# Side-chain preferences of a minibinder against a putative phage anti-repressor

The target is a putative phage anti-repressor from Paenibacillus, or possibly one domain of it. Its site is a largely helical surface, with an adjoining loop, where arginines and lysines surround a few nonpolar side chains. All structures and outcomes below come from a structural model, and are plausible but untested predictions.

Target sequence: MLVDEYYRIKDVPTLTPSQAIAVALQQTAEMMNKLPELETKIETIEYKLDRQITLDSGQQRRLQQAISRKVCGIEPDKKKRRELFRQLHREIKDHWLVPSYKDVLKADLANVIRYVQVWVPRKAV

Starting binder, 77 residues: SEEEDEAEEEMFAGMANAYPLIVKFGKKRGMSPEDTDDLVDDVFKVGNEIFDDFFDGVTDDNLEIALEVVKKIKAAQ

A model of the two together, with the target as the first chain:
């Protein structure tokens, strides 16, 4: 009997429906204020990942085609094309510090293709 | 390594030999530039998988046979 009355008198305050709604709205507003920070962090993470991923098979073929188009555009003689490829491949490896054109980073592909497109072979004078 | 460089040179020599022949073939057949680029991509995909100078022996005279071989290899994948 007295235990029930004691328990009722000492009830802990609870949030009203209006107070619960107000807390939820404040939390939502705080999360929305953090969205620009999260977007920046996501972009930074994506940038770091792109600088670690080498070319996939389709991207390797895009670079092979660019090299083939350039070398064939410069030199019609099959034997002389081999030397132009060696030179161009060496320059790509040296410029991007890779052991093969296949090891070019995904992030660098566009720059490598532009380099190939404007490439001029070096000749002894 | 020297072995990897030599293998890449052999593969690329074949690809570079085939490339202008495929472009010429596409022009003769009235193919769009996009369709010709797709054909080049198919040939290069096969060249990467077989890792040899198969296409180094391709000429205007045997190109259509070589392209049929590429189609068969691609279909088997």
């Amino acid at each position: 009997m007295l235990v029930d009355e004691y328990y009722r008198i000492k009830d802990v305050p609870t949030l009203t429906p209006s107070q619960a709604i107000a807390v939820a709205l404040q939390q939502t507003a705080e999360m929305m204020n953090k969205l620009p920070e999260l977007e920046t962090k996501i972009e930074t993470i994506e940038y770091k990942l792109d600088r670690q991923i080498t070319l996939d098979s389709g991207q390797q073929r895009r670079l092979q085609q660019a090299i083939s188009r350039k070398v064939c555009g410069i030199e019609p003689d099959k034997k002389k094309r081999r030397e132009l490829f060696r030179q161009l491949h060496r320059e790509i490896k040296d410029h991007w510090l890779v052991p093969s054109y296949k090891d070019v980073l995904k992030a660098d592909l566009a720059n490598v293709i532009r380099y190939v497109q404007v490439w001029v072979p070096r000749k002894a004078v | 390594s020297e072995e990897e460089d030599e293998a890449e040179e052999e593969m690329f020599a074949g690809m570079a030999n085939a490339y202008p022949l495929i472009v010429k073939f596409g022009k003769k057949r009235g193919m769009s530039p996009e369709d010709t680029d797709d054909l080049v991509d198919d040939v290069f995909k096969v060249g990467n998988e077989i890792f040899d100078d198969f296409f180094d022996g391709v000429t205007d005279d045997n190109l259509e046979i070589a392209l049929e071989v590429v189609k068969k290899i691609k279909a088997a994948q």

The binder meets the site mainly through its first two helices. Each design is compared with the parent sequence, the best so far, which is retained unless stated otherwise. Mutated residues belong to the binder, and their contact partners to the target.

## 1. Positions 9, 15 and 16

This design has lysine in place of Glu9, leucine in place of Met15 and arginine in place of Ala16. In the parent, Glu9 lies against target Phe85 and forms a salt bridge with Arg86, Met15 touches Gln64, and Ala16 grazes Ser68, Cys72 and Arg81. The predicted effect is strongly negative, and no reliable complex emerges. Repulsion between the added positive charges and the basic site is a plausible cause.

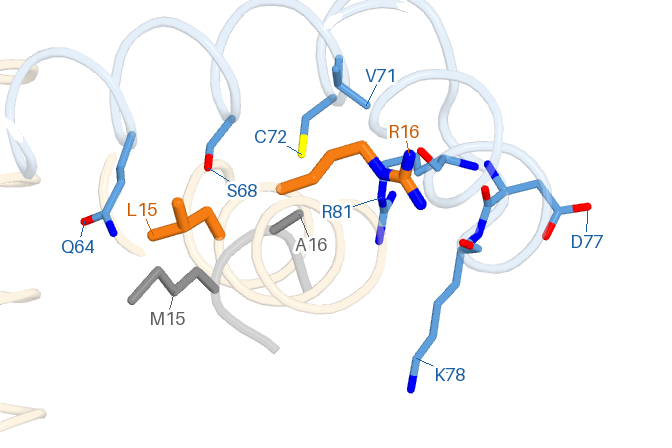
Arg16 and Leu15 near target Gln64, Ser68 and Arg81, overlaid on the parent pose, with old side chains gray, new ones orange and target residues blue. These views use one predicted model apiece and draw its polar contacts as dashes; the text counts only contacts that most of the models share.

## 2. Positions 9, 15, 16 and 40

Tyrosine stands in place of Glu9, alanine in place of Met15, arginine in place of Ala16 and leucine in place of Val40, which rests on target Gln65. The result is a far poorer predicted binder, with no dependable placement. Like design 1, it removes the partner of Arg86 and puts arginine near Arg81, and either could contribute.

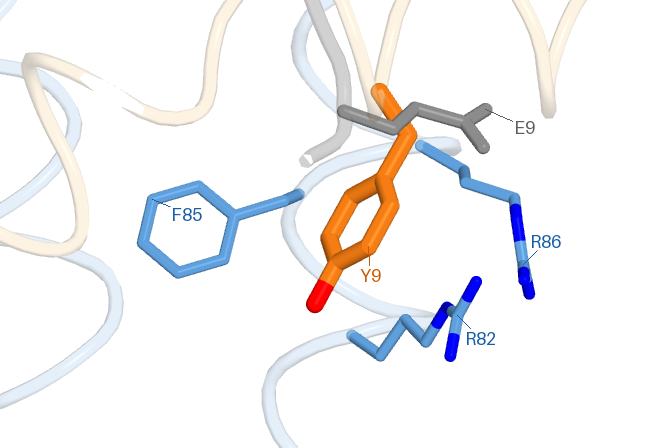
Tyrosine in place of Glu9, beside target Arg82, Phe85 and Arg86.

## 3. Positions 12, 15, 45 and 56

The mutations are tyrosine in place of Phe12, alanine in place of Met15, alanine in place of Lys45 and serine in place of Asp56. Phe12 sits against target Ile67, Ser68 and Phe85, Lys45 touches Arg61, and Asp56 pairs with Lys78. They are predicted to weaken binding greatly, leaving the pose uncertain. A hydroxyl may be hard to bury beside Ile67 and Phe85, although the other changes confound this reading.

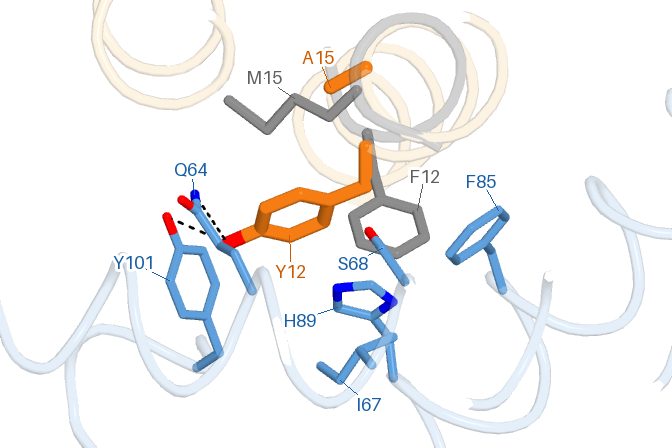
Tyr12 and Ala15 with target Gln64, Ile67 and Phe85.

## 4. Positions 13, 15 and 44

Here leucine is in place of Ala13, glutamine in place of Met15 and lysine in place of Phe44. Ala13 touches target Arg82, while Phe44 covers Arg61, Gln64, Gln65 and Ser68. The design comes out far behind in the prediction and finds no settled pose. Trading a broad ring for a positive charge next to Arg61 is a likely liability.

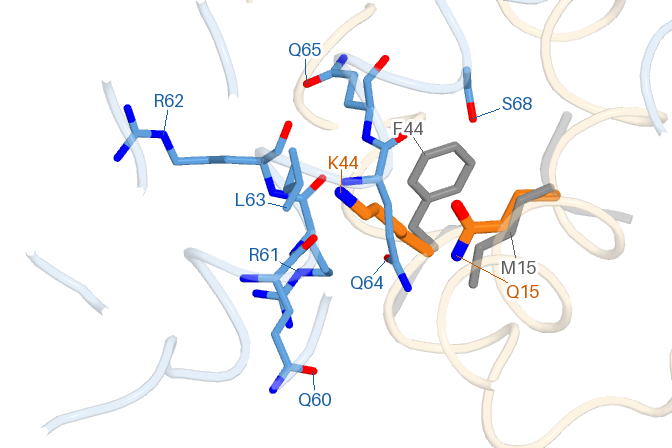
Lys44 and Gln15 near target Arg61, Gln64 and Gln65, overlaid on the parent pose.

## 5. Positions 15, 44 and 48

This design carries phenylalanine in place of Met15, tyrosine in place of Phe44 and serine in place of Asn48, a hydrogen-bond partner of target Gln64. The combination is predicted to impair binding. Phe15 still touches Gln64, and Tyr44 keeps most of the old ring's contacts while hydrogen-bonding to Ser68. Ser48 has no persistent partner, so its shorter reach may account for some of the loss.

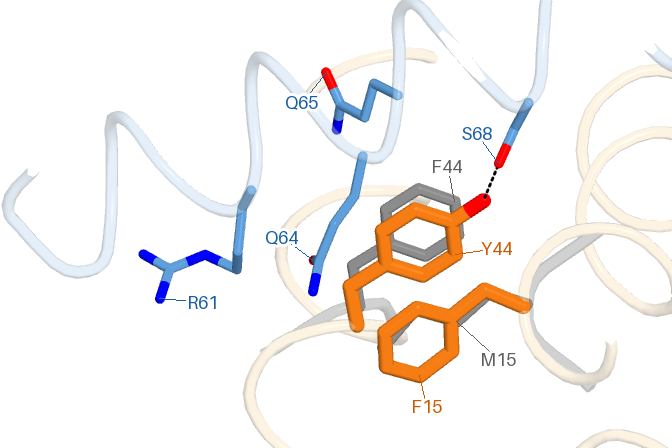
Tyr44 and Phe15 with target Arg61, Gln64, Gln65 and Ser68.

## 6. Positions 5, 8, 12 and 56

Leucine appears in place of both Asp5 and Asp56, isoleucine in place of Glu8 and tyrosine in place of Phe12. Asp5 forms a salt bridge with target Lys93, and Glu8 a hydrogen bond with Ser100. The predicted effect is sharply negative, with no credible docking. Removing these acids probably erodes the charge match with the site.

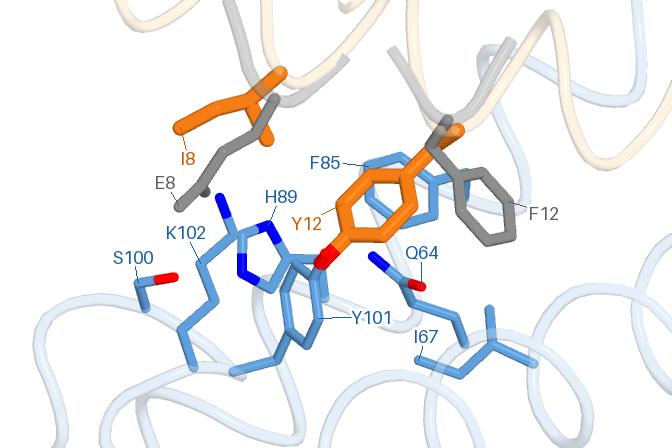
Tyr12 and Ile8 near target Phe85, Ser100 and Tyr101, overlaid on the parent pose.

## 7. Positions 8, 12 and 37

The design has arginine in place of Glu8, histidine in place of Phe12 and threonine in place of Asp37, which only brushes target Gln65. It is a much poorer predicted binder, and its orientation is unresolved. Arg8 would bring positive charge toward target Lys102, and histidine may be too polar for Ile67 and Phe85.

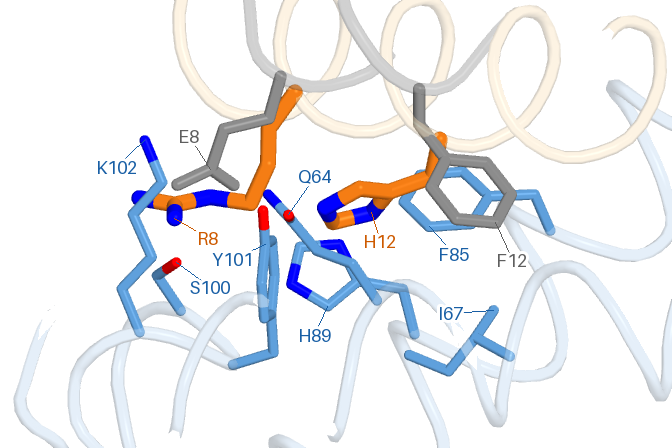
His12 and Arg8 near target Ile67, Phe85 and Lys102, overlaid on the parent pose.

## 8. Position 41

The sole mutation is tyrosine in place of Asp41, which forms a salt bridge with target Arg61. It is predicted to weaken binding. The ring lies along Gly58, Arg61 and Arg62, and binder Asp37 gains a backbone hydrogen bond with Gln65. However, binder Phe44 loses Arg61 and Asn48 loses Gln64. The new packing apparently cannot repay the lost charge pair and the disturbance to its neighbors.

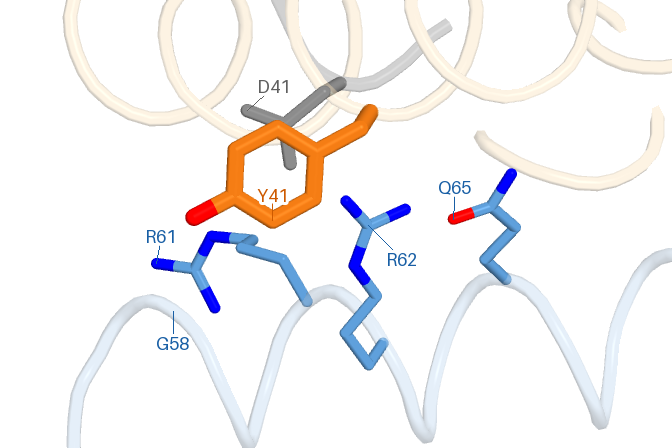
Tyrosine in place of Asp41, with target Gly58, Arg61 and Arg62.

## 9. Position 19

Histidine is introduced in place of Tyr19, which rests on target Ser68 and Arg69 and hydrogen-bonds to the latter. This one change is predicted to impair binding severely, and no trustworthy pose remains. The smaller ring probably matches neither the surface nor the reach of tyrosine.

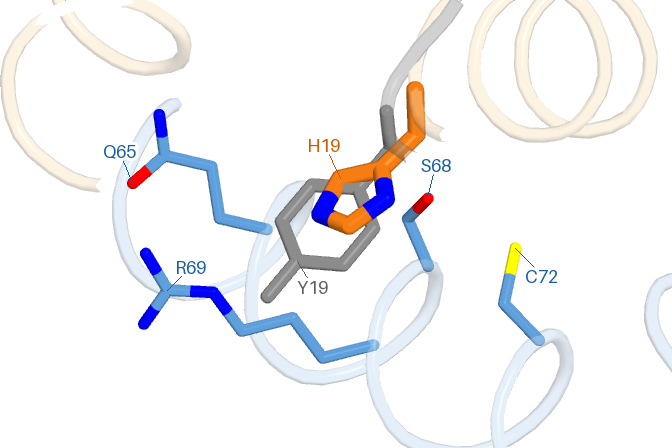
Histidine in place of Tyr19, with target Ser68, Arg69 and Cys72.

## 10. Positions 5, 12 and 15

The design combines asparagine in place of Asp5, methionine in place of Phe12 and arginine in place of Met15, altering the partners of target Lys93, Phe85 and Gln64. It comes out well behind in the prediction, without a defined complex. A less negative first helix may be responsible, but the effect of Met12 cannot be separated.

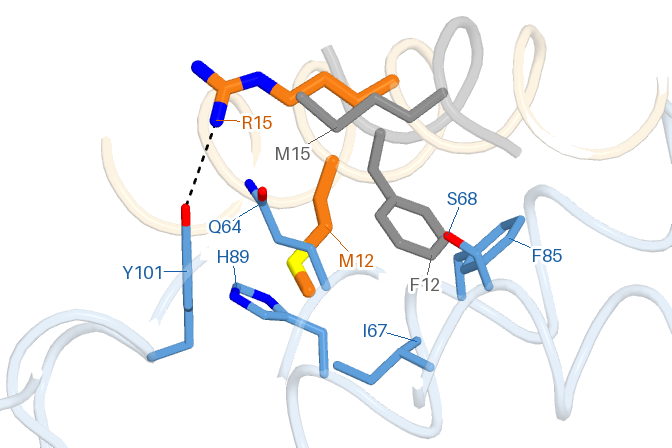
Met12 and Arg15 with target Gln64, Ile67 and Phe85.

## 11. Positions 8, 9, 20 and 41

Asparagine is in place of Glu8, lysine in place of Glu9, arginine in place of Pro20 and glutamate in place of Asp41. Pro20 touches target Cys72, and the acids engage Ser100, Arg86 and Arg61. The predicted effect is heavily negative, and the binder has no reliable position. The shift toward positive charge again offers a likely explanation.

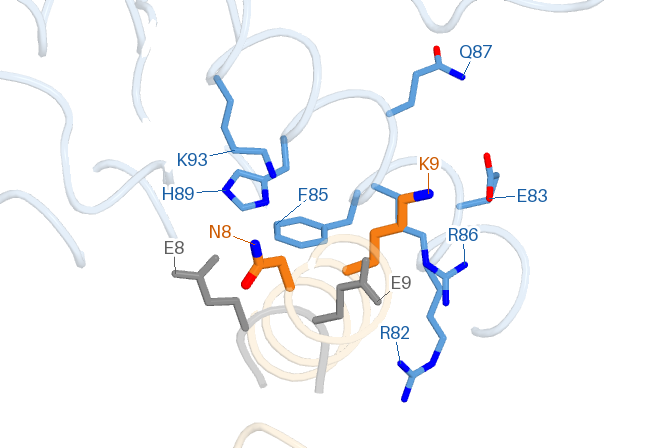
Asn8 and Lys9 near target Arg86, His89 and Lys93, overlaid on the parent pose.

## 12. Positions 8, 12 and 13

This design has aspartate in place of Glu8 and leucine in place of both Phe12 and Ala13. The old residues contact target Ser100, the Ile67 and Phe85 patch, and Arg82, respectively. The mutations are predicted to strengthen binding, and all enter the parent sequence.

Asp8 keeps the Ser100 hydrogen bond, lies against His89 and Tyr101, and gains a salt bridge with Lys102. Leu12 nestles among Ile67, Phe85 and Tyr101, and Leu13 reaches Arg81, Arg82 and Phe85. Binder Asp56 loses its Lys78 salt bridge. Smaller residues at 8 and 12 may seat the helix better against the target loop, though none is tested alone.

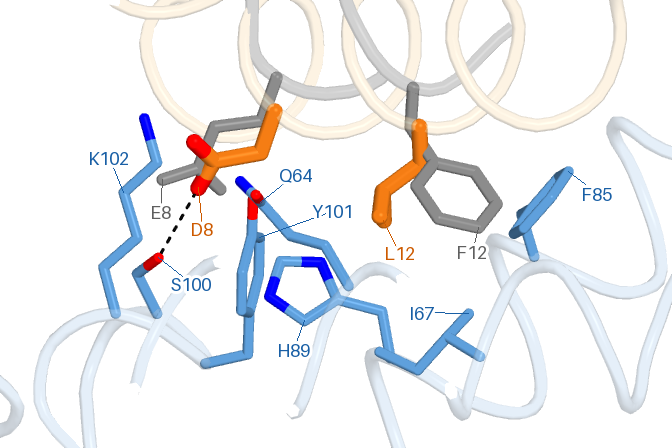
Leu12 and Asp8 with target Phe85, Ser100, Tyr101 and Lys102.

## 13. Positions 12, 17 and 40

Valine stands in place of Leu12, aspartate in place of Asn17 and phenylalanine in place of Val40. In the current parent, Leu12 occupies the nonpolar patch, Asn17 skims target Lys78 and Arg81, and Val40 touches Gln65. A far poorer predicted binder results, with no convincing pose. Valine may underfill the patch, or Phe40 may crowd Gln65.

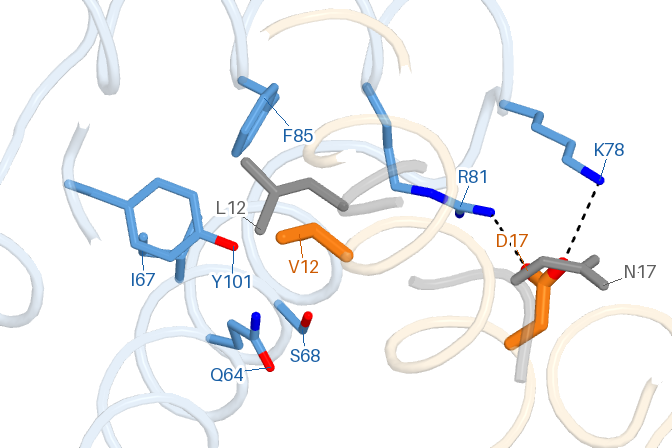
Val12 and Asp17 with target Ile67, Lys78, Arg81 and Phe85.

## 14. Positions 12, 15, 16 and 48

The mutations are phenylalanine in place of Leu12, glutamate in place of Met15, serine in place of Ala16 and glutamine in place of Asn48. Met15 and Asn48 contact target Gln64, while Ala16 touches Phe85 and hydrogen-bonds to Arg81 through the backbone. They are predicted to impair binding greatly, leaving the arrangement undetermined. Polar groups at 15 and 16 may disrupt close packing, and the ring at 12 may add strain.

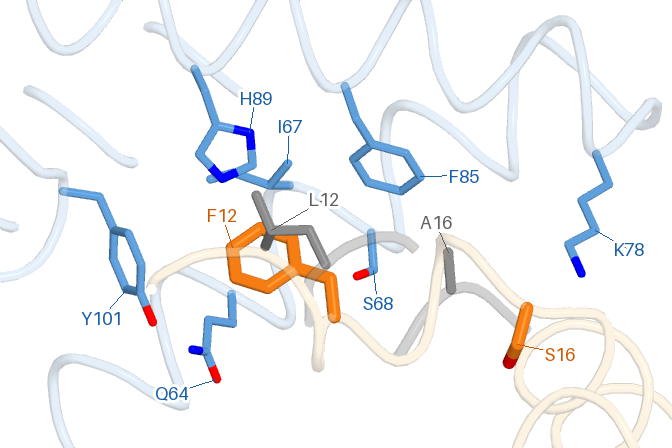
Phe12 and Ser16 with target Ile67, Ser68 and Phe85.

## 15. Positions 10, 12, 13 and 37

Alanine appears in place of both Glu10 and Leu13, phenylalanine in place of Leu12 and glutamate in place of Asp37. In this parent, Glu10 pairs with target Arg82, Leu13 spans Arg81, Arg82 and Phe85, and Asp37 engages Gln65 and Arg69. The design comes out far behind in the prediction.

Ala10 has no lasting contact and Ala13 only grazes Phe85, whereas Glu37 keeps both partners. Phe12 additionally reaches Gln64 and His89, and binder Met11 meets Tyr101. The lost Arg82 contacts may matter, but the contacts do not clearly explain so large a drop.

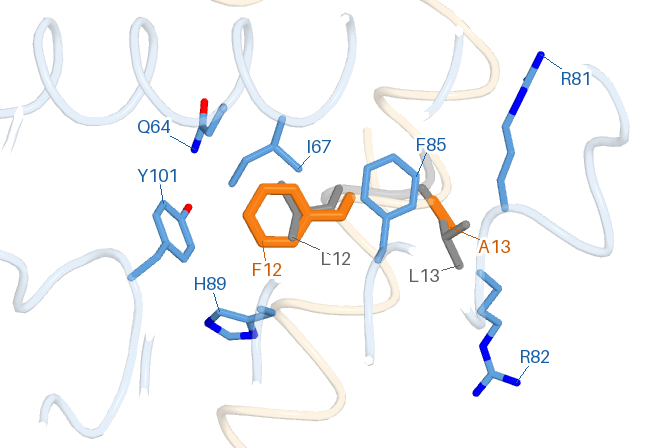
Phe12 and Ala13 with target Arg82, Phe85, His89 and Tyr101.

## 16. Position 13

The only mutation is alanine in place of Leu13, which lies against target Arg81, Arg82 and Phe85. It is predicted to improve binding and is carried forward.

Ala13 retains Arg82 and Phe85. Binder Glu9 trades its Arg86 salt bridge for packing and a hydrogen bond with His89, and Leu12 reaches Gln64, while Ala16 and Asn48 lose hydrogen bonds. A small side chain may let the helix settle more comfortably. The result also suggests that Asp8 and Leu12 together produce the gain in design 12, and that Ala13 is not by itself behind the loss in design 15.

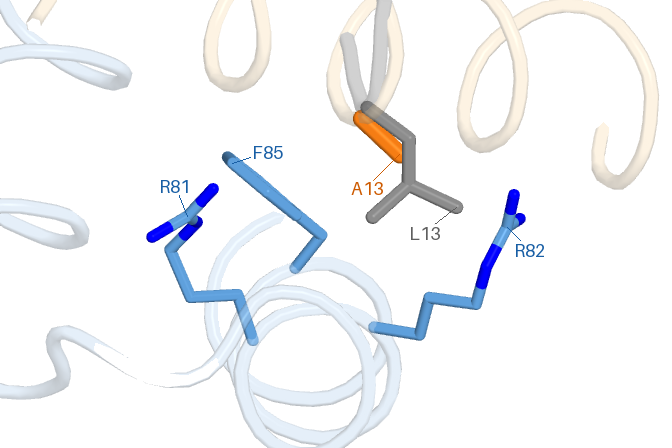
Alanine in place of Leu13, with target Arg81, Arg82 and Phe85.

## 17. Positions 10, 12 and 17

This design has alanine in place of Glu10, phenylalanine in place of Leu12 and aspartate in place of Asn17. Glu10 pairs with target Arg82, Leu12 touches Gln64 and the nonpolar patch, and Asn17 rests on Lys78. The predicted effect is strongly negative.

Ala10 lacks a stable partner, Asp17 gains a salt bridge with Arg81, and Phe12 adds His89 and a backbone hydrogen bond with Ser68. Binder Met11 reaches Gln64, but Glu9 loses packing with His89, and Ala16 and Tyr19 with Ser68. The larger ring may displace the helix, although Ala10, shared with design 15, is also a suspect.

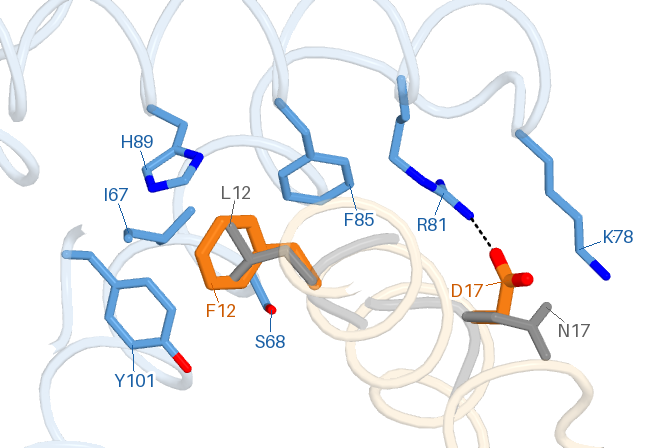
Phe12 and Asp17 with target Ser68, Lys78, Arg81 and Phe85.

## 18. Positions 8, 12, 19 and 37

Asparagine is in place of both Asp8 and Leu12, tryptophan in place of Tyr19 and glutamate in place of Asp37. Asp8 pairs with target Lys102 and Leu12 sits by Phe85, while Tyr19 and Asp37 both engage Arg69. The changes are predicted to weaken binding greatly, and yield no secure pose. Neutralizing position 8 and placing an amide in the nonpolar patch are both likely costs.

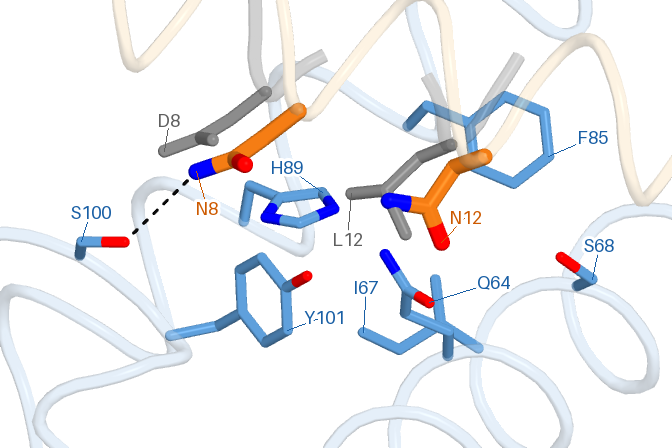
Asn12 and Asn8 with target Ile67, Phe85, Ser100 and Tyr101.

## 19. Positions 10, 20, 37 and 45

The design carries glutamine in place of Glu10, leucine in place of Pro20, serine in place of Asp37 and tryptophan in place of Lys45. Glu10 pairs with target Arg82, Pro20 touches Cys72, Asp37 engages Gln65 and Arg69, and Lys45 sits against the like-charged Arg61. It is a better predicted binder and becomes the parent sequence.

Trp45 lies against Arg61, Leu20 covers Cys72, and Ser37 hydrogen-bonds to Gln65. Binder Tyr19 gains Gln65 and Asn48 regains Gln64, which Leu12 leaves. Relieving repulsion at Arg61 and removing a helical proline may both help, but no mutation is isolated. Gln10 and Ser37 give up their salt bridges, so neither charge pair appears essential.

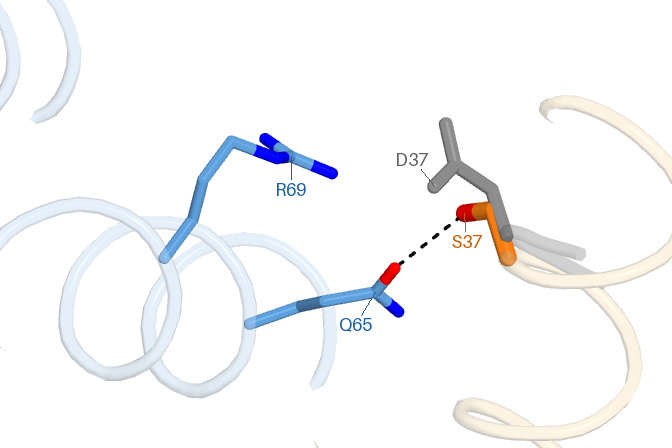
Serine in place of Asp37, with target Gln65 and Arg69.

## The best design and what the target favors

Design 19 is the best overall, with a confidently modelled interface and far better predicted binding than the start. It differs from the start at binder Asp8, Gln10, Leu12, Leu20, Ser37 and Trp45.

Final sequence: SEEEDEADEQMLAGMANAYLLIVKFGKKRGMSPEDTSDLVDDVFWVGNEIFDDFFDGVTDDNLEIALEVVKKIKAAQ

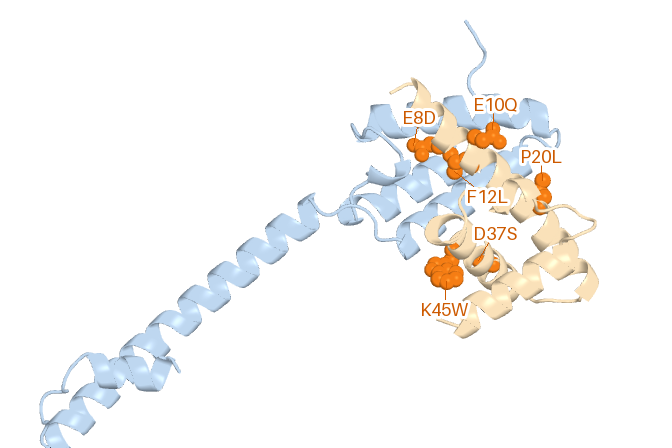
The final complex, with the target pale blue, the binder pale orange and side chains that differ from the start as orange spheres.

On the binder's first helix, the predictions favor leucine at 12 against target Ile67, Phe85 and Tyr101, flanked by small residues at 13 and 16. Tyrosine at 19 covers target Ser68 and Arg69, with leucine at 20 beside Cys72. Acids at 5, 6, 8 and 9 face the target's Lys93, Arg82, Lys102 and the Arg86 and His89 pair, respectively.

On the second helix, they favor aspartate at 41 and aromatic rings at 44 and 45 around target Arg61, with Ser37 and Asn48 hydrogen-bonding to target Gln65 and Gln64. Single mutations directly support Ala13, Tyr19 and Asp41, while the other preferences rest on combined changes and modelled contacts.

The predictions disfavor added positive charge facing the site, polar or aromatic replacements for Leu12, extra bulk at 13, histidine at 19 and tyrosine at 41. Additional contacts alone do not ensure a better predicted binder.